# A nanobody against ribosomal protein bS6

Target, small ribosomal subunit protein bS6 from a Poribacteria bacterium: MRRLYETIFIINPDSENAVFEQTIADVRNLIESNGYEVKKLDPWGRRRLAYEVKGHTEGYYVLMVFESEPDFIEQLQRHYRITESIIKYMVVNFEGNLTQPLPEAAENQTEEVSNIEQGSEGVEK

Starting nanobody: DVQLVESGGGLVQPGGSLRLSCAASGDTSSILSTGWYRQAPGKQRELVATIAQDGLPLYADSVKGRFTISRDNAKNTVYLQMNSLRPEDTAVYYCNATVAAGGLRYDDYWGQGTLVTVSS

The site centred on the target's strand from Lys39 to Arg47, with neighbouring strands and a helix alongside. All three binder CDRs and part of its framework touched it. Numbering is sequential along each chain, following no antibody scheme.

All structures and binding changes here were computed, not measured. Each variant was made from, and compared with, the incumbent, the best design up to that point.

## Ala52Ser + Gly103Leu + Leu104Thr

Binder Ala52, in CDR2, lay against target Pro43. In CDR3, Gly103 made a backbone hydrogen bond to target Arg47, and Leu104 touched target Ile8 and Tyr61. With these mutations, the modelled complex seemed more tightly bound, and the variant became the incumbent.

Ser52 kept its contact, Leu103 reached target Arg48 and Ala50, and binder Gly102 took over the Arg47 bond. Thr104 met target Ile8 and Met90 and hydrogen-bonded to the target's tail. The wider contact may have helped, though no mutation was tested alone.

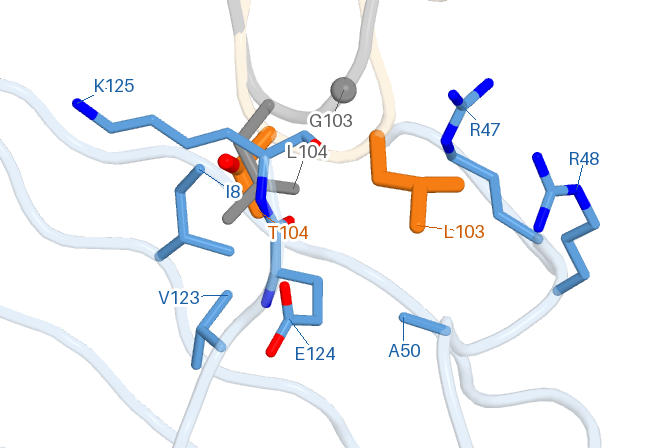
Leu104Thr and Gly103Leu near target Ile8, Arg47 and Ala50, with old side chains gray, new ones orange and target residues blue. These views use one predicted model apiece and draw its polar contacts as dashes; some don't hold up in repeat predictions, and the text doesn't count them.

## Asp107Arg + Asp108Tyr

In CDR3, Asp107 had no steady contact, while Asp108 formed a salt bridge with target Lys40 but sat near target Asp42. The pair tightened the predicted hold and was carried forward.

Arg107 paired with target Glu107. Tyr108 rested against target Lys40, Phe94, Leu98 and Ala106 and hydrogen-bonded to the target's Asn97 backbone. Covering this hydrophobic patch and relieving charge repulsion plausibly outweighed the lost salt bridge.

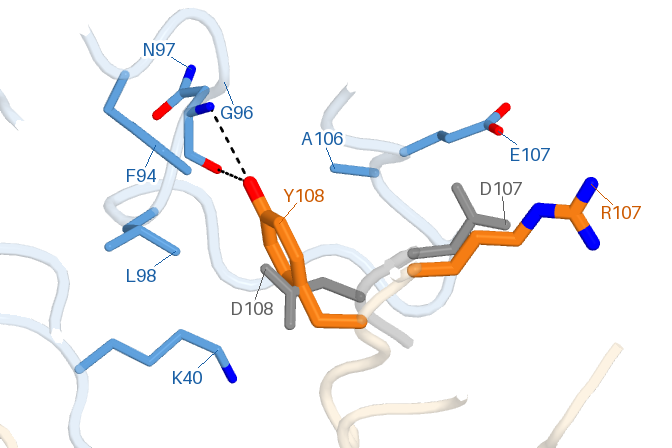
Asp108Tyr and Asp107Arg near target Lys40, Phe94, Leu98 and Glu107.

## Leu103Trp + Tyr106Leu + Tyr108Gln

Binder Leu103 touched target Arg48 and Ala50, Tyr106 bonded to target Glu6 while lying against Trp44 and Leu63, and Tyr108 covered the Phe94 patch. Expected binding was far weaker than the incumbent's.

No reliable pose emerged. Losing two well-connected aromatic rings was a plausible cause, although the bulky tryptophan could also have interfered.

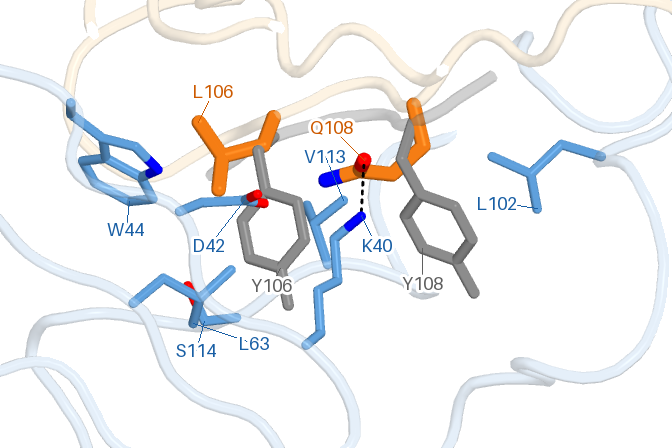
Tyr106Leu and Tyr108Gln near target Lys40, Trp44 and Leu63.

## Ser52Glu + Leu56Ile + Leu103Ile

Binder Ser52 touched target Pro43, Leu56 met target Asn17, Glu21 and Tyr60, and Leu103 lay by target Ala50 and Arg48. The prediction classed this variant as strongly affinity-reducing.

Glu52 gained a bond to target Tyr60, but Ile56 lost Tyr60 and Glu21, and Ile103 kept only Ala50. Binder Thr50 also left target Leu41. The longer, charged glutamate may have displaced CDR2.

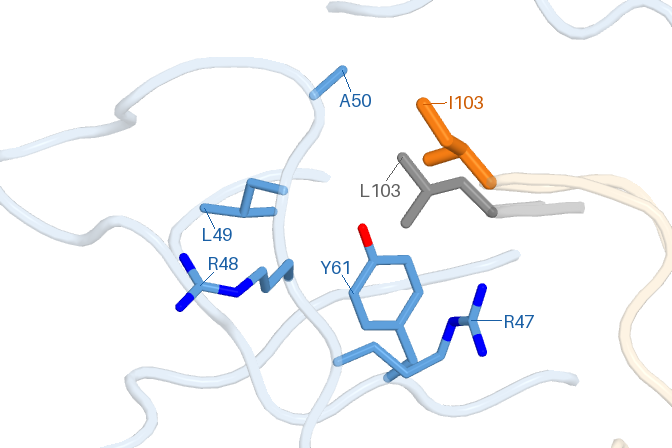
Leu103Ile near target Arg47, Arg48 and Ala50.

## Thr98Tyr + Leu103Trp

Binder Thr98, in CDR3, hydrogen-bonded to target Lys40 and Asp42 beside Trp44, while Leu103 touched target Arg48 and Ala50. These mutations severely compromised predicted affinity.

The model could not place the binder with confidence. A tyrosine might not fit where the small threonine bridged two charges, but Trp103 was again a suspect.

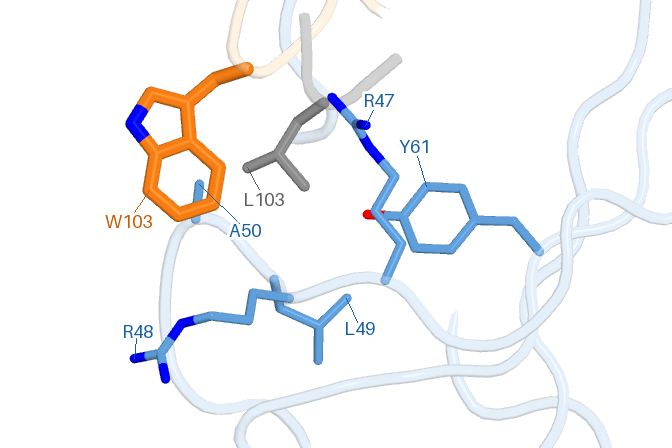
Leu103Trp near target Arg47, Arg48 and Ala50.

## Ser52Ala + Tyr108Arg

Binder Ser52 sat against target Pro43, and Tyr108 against target Lys40, Phe94 and Leu98. The computed complex seemed far more loosely bound.

Its pose was uncertain. Since the starting design had accommodated Ala52, suspicion fell on arginine, which would bring positive charge toward target Lys40.

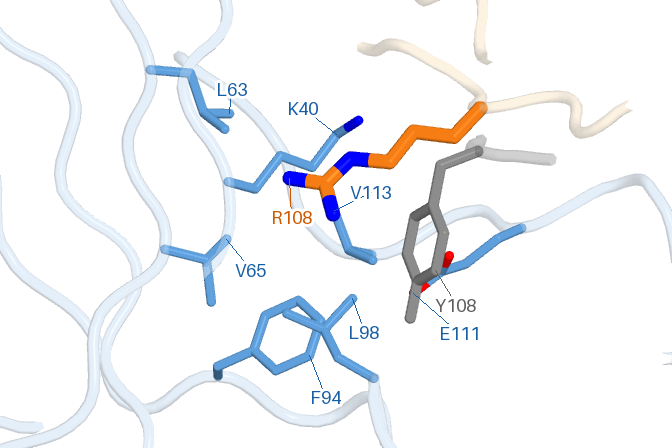
Tyr108Arg near target Lys40, Phe94 and Leu98.

## Leu58Gly + Tyr108Phe

Binder Leu58, in CDR2, nestled among target Ile24, Leu41 and Pro43, and Tyr108 combined ring packing with a bond to target Asn97. The pair left the predicted hold much looser.

The pose shifted, and Gly58 made no lasting contact. Phe108 still touched target Phe94 but lost Leu98 and the Asn97 bond. Either the vacated hydrophobic patch or the missing hydroxyl could have been responsible.

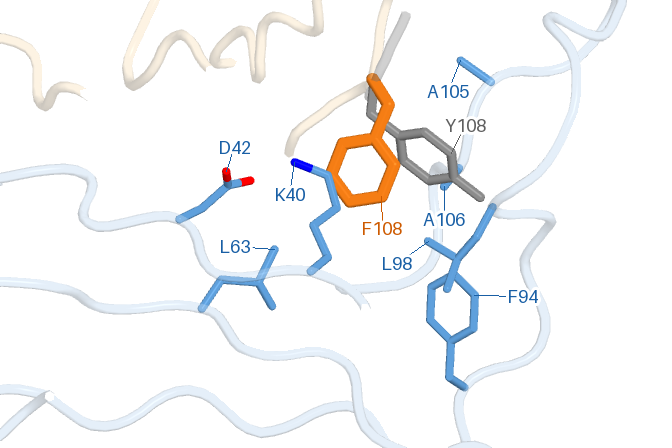
Tyr108Phe near target Lys40, Leu63 and Phe94.

## Leu32Lys + Leu58Asp

Binder Leu32, in CDR1, touched target Trp44 and Arg47, and Leu58 covered target Ile24, Leu41 and Pro43. Binding was expected to fall far below the incumbent's.

No dependable pose was found. Both mutations put charges into nonpolar contacts, where shedding water would probably be costly.

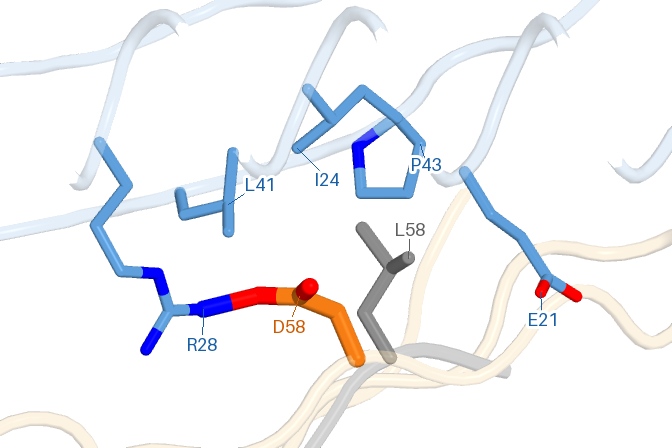
Leu58Asp near target Ile24, Leu41 and Pro43.

## Gln53Glu + Leu103Gly + Tyr108Thr

Binder Gln53, in CDR2, bonded to the target's Trp44 backbone, Leu103 touched target Arg48 and Ala50, and Tyr108 covered the Phe94 patch. The variant was predicted to be sharply affinity-reducing.

Glu53 lost its contact, Gly103 offered only a backbone bond to target Arg47, and Thr108 merely grazed target Lys40 and Glu104. The smaller CDR3 residues probably left too much surface uncovered.

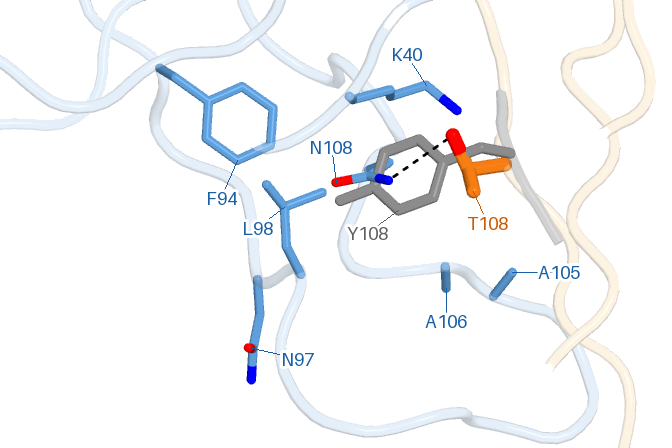
Tyr108Thr near target Lys40, Phe94 and Leu98.

## Asp54His + Tyr106Ile

Binder Asp54, in CDR2, brushed target Gly45, Arg46 and Tyr60, whereas Tyr106 engaged target Glu6, Trp44 and Leu63. The mutations greatly compromised computed affinity.

Without a trustworthy pose, the cause remained open. Isoleucine, however, lacks both the ring and the hydroxyl that seemed to suit this site.

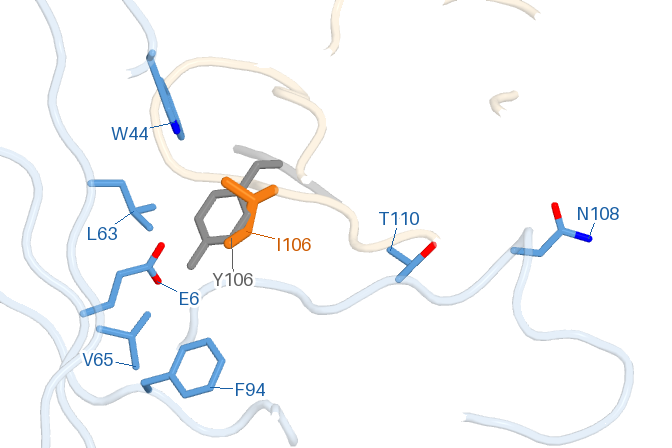
Tyr106Ile near target Glu6, Trp44 and Leu63.

## Leu32Ile + Arg105Ser + Tyr108Leu

Binder Leu32 touched target Trp44 and Arg47, Arg105 in CDR3 paired with target Glu107, and Tyr108 spanned target Lys40, Phe94 and Leu98. The modelled complex seemed much less tightly bound.

Ile32 kept only Trp44, Ser105 lost the salt bridge, and Leu108 kept only Lys40. Hydrophobicity alone apparently did not replace tyrosine's reach, though all three positions lost contacts.

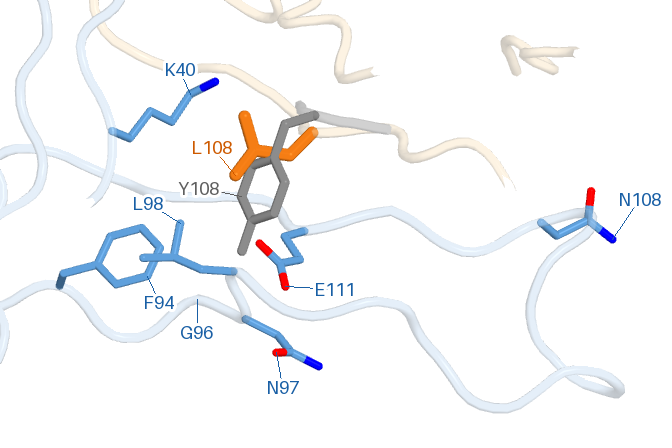
Tyr108Leu near target Lys40, Phe94 and Leu98.

## Ser33Thr + Pro57Ala

Binder Ser33, in CDR1, lay against target Asp42, and Pro57, in CDR2, only skimmed target Glu21. The pair tightened the predicted hold, and this variant became the incumbent.

Thr33 kept Asp42 and added a hydrogen bond to the target's Pro43 backbone, while Ala57 stayed peripheral. The new bond may have helped, but so might freeing the backbone from proline. The gain came despite losing the salt bridge from binder Arg105 to target Glu107.

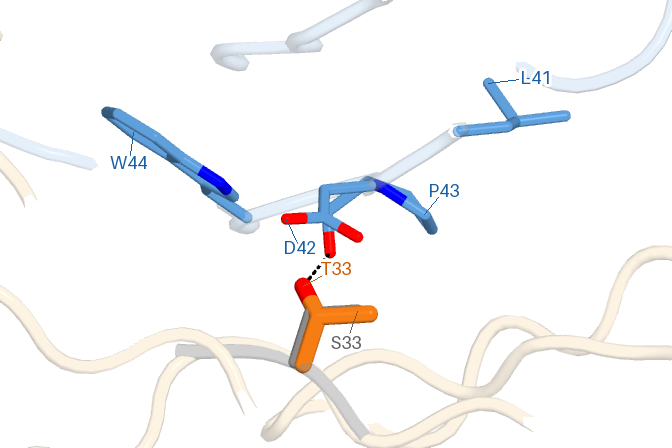
Ser33Thr near target Asp42, Pro43 and Trp44.

## Thr104Met + Tyr106Ile + Tyr109Pro

In CDR3, Thr104 touched target Ile8 and Met90, Tyr106 engaged target Glu6, Trp44 and Leu63, and Tyr109 had no persistent partner. Expected binding was far weaker than the incumbent's.

The binder moved, Met104 and Pro109 made no steady contact, and Ile106 retained only Trp44. This again suggested a need for Tyr106, although proline might also have distorted the loop.

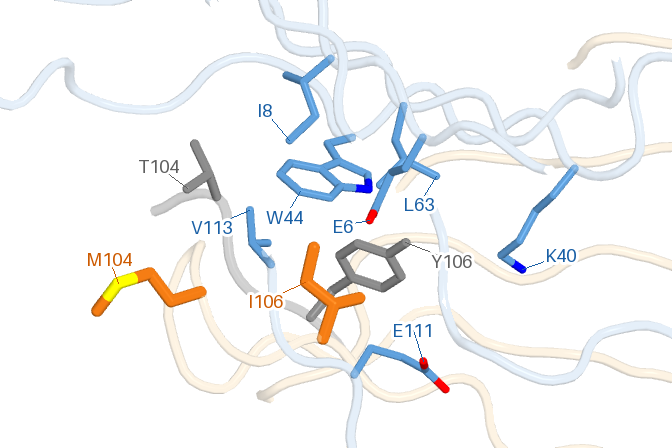
Tyr106Ile and Thr104Met near target Glu6, Ile8, Trp44 and Leu63.

## Asp54Gln + Tyr59Asn + Ala100Lys

In this incumbent's CDR2, Asp54 hydrogen-bonded to target Tyr60, and the Tyr59 backbone to target Arg28. Ala100, in CDR3, grazed target Arg47. The model classed the variant as strongly affinity-reducing.

Asn59 preserved the backbone bond, but Gln54 traded Tyr60 for contact with target Gly45, and Lys100 came close to Arg47. The lost bond and charge repulsion were both plausible costs.

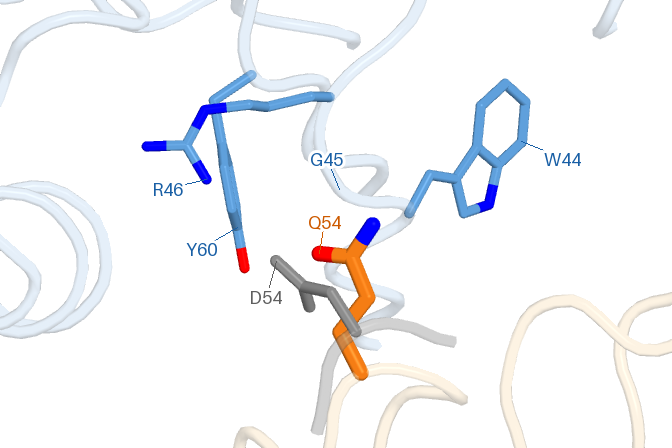
Asp54Gln near target Gly45, Arg46 and Tyr60.

## Ser52Asp + Tyr109Val

Binder Ser52 touched target Pro43, while Tyr109 had no steady contact. The mutations heavily compromised predicted affinity.

Val109 remained unengaged. Asp52 bonded to target Tyr60, but binder Asp54 and Leu56 lost that residue, and Thr50 lost its bond to target Leu41. As with glutamate, an acid at 52 seemed to unsettle its neighbours.

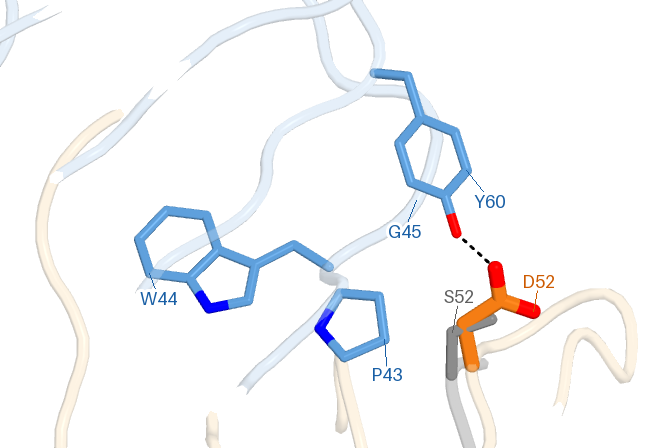
Ser52Asp near target Pro43, Trp44 and Tyr60.

## What the target asked of a binder

The best design carried Ser33Thr + Ala52Ser + Pro57Ala + Gly103Leu + Leu104Thr + Asp107Arg + Asp108Tyr. It had a confidently modelled interface and was predicted to bind far better than the start.

Its sequence: DVQLVESGGGLVQPGGSLRLSCAASGDTSSILTTGWYRQAPGKQRELVATISQDGLALYADSVKGRFTISRDNAKNTVYLQMNSLRPEDTAVYYCNATVAAGLTRYRYYWGQGTLVTVSS

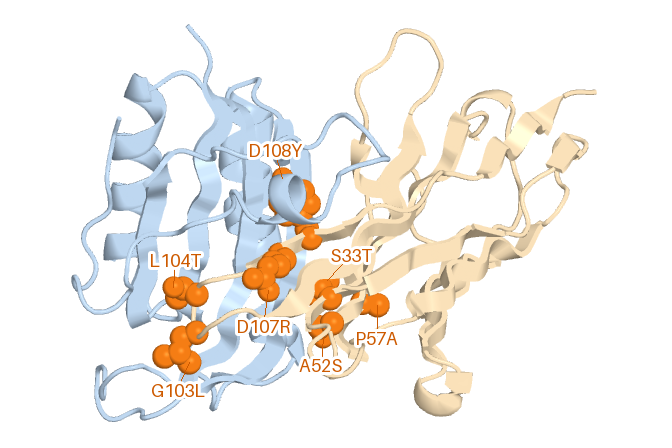
The final complex, with the target pale blue, the binder pale orange and side chains differing from the start as orange spheres.

Because mutations always came in groups, preferences at single positions remained inferences. The predictions favored two tyrosines in CDR3: one at 106 for target Glu6, Trp44 and Leu63, and one at 108 for target Phe94, Leu98 and Asn97. They favored leucines at binder 32, 56, 58 and 103, and threonine at 104, for surrounding packing. Along the target's Lys40 to Pro43 stretch, they favored compact polar binder residues (Thr33, Thr50, Ser52, Asn96 and Thr98), with binder Asp54 bonding to target Tyr60 nearby.

They disfavored variants that replaced either tyrosine, stripped or charged binder 58, put an acid at 52 or tryptophan at 103, or brought positive charge toward target Lys40 or Arg47. Contacts with the target's tail came and went, and offered little to design around.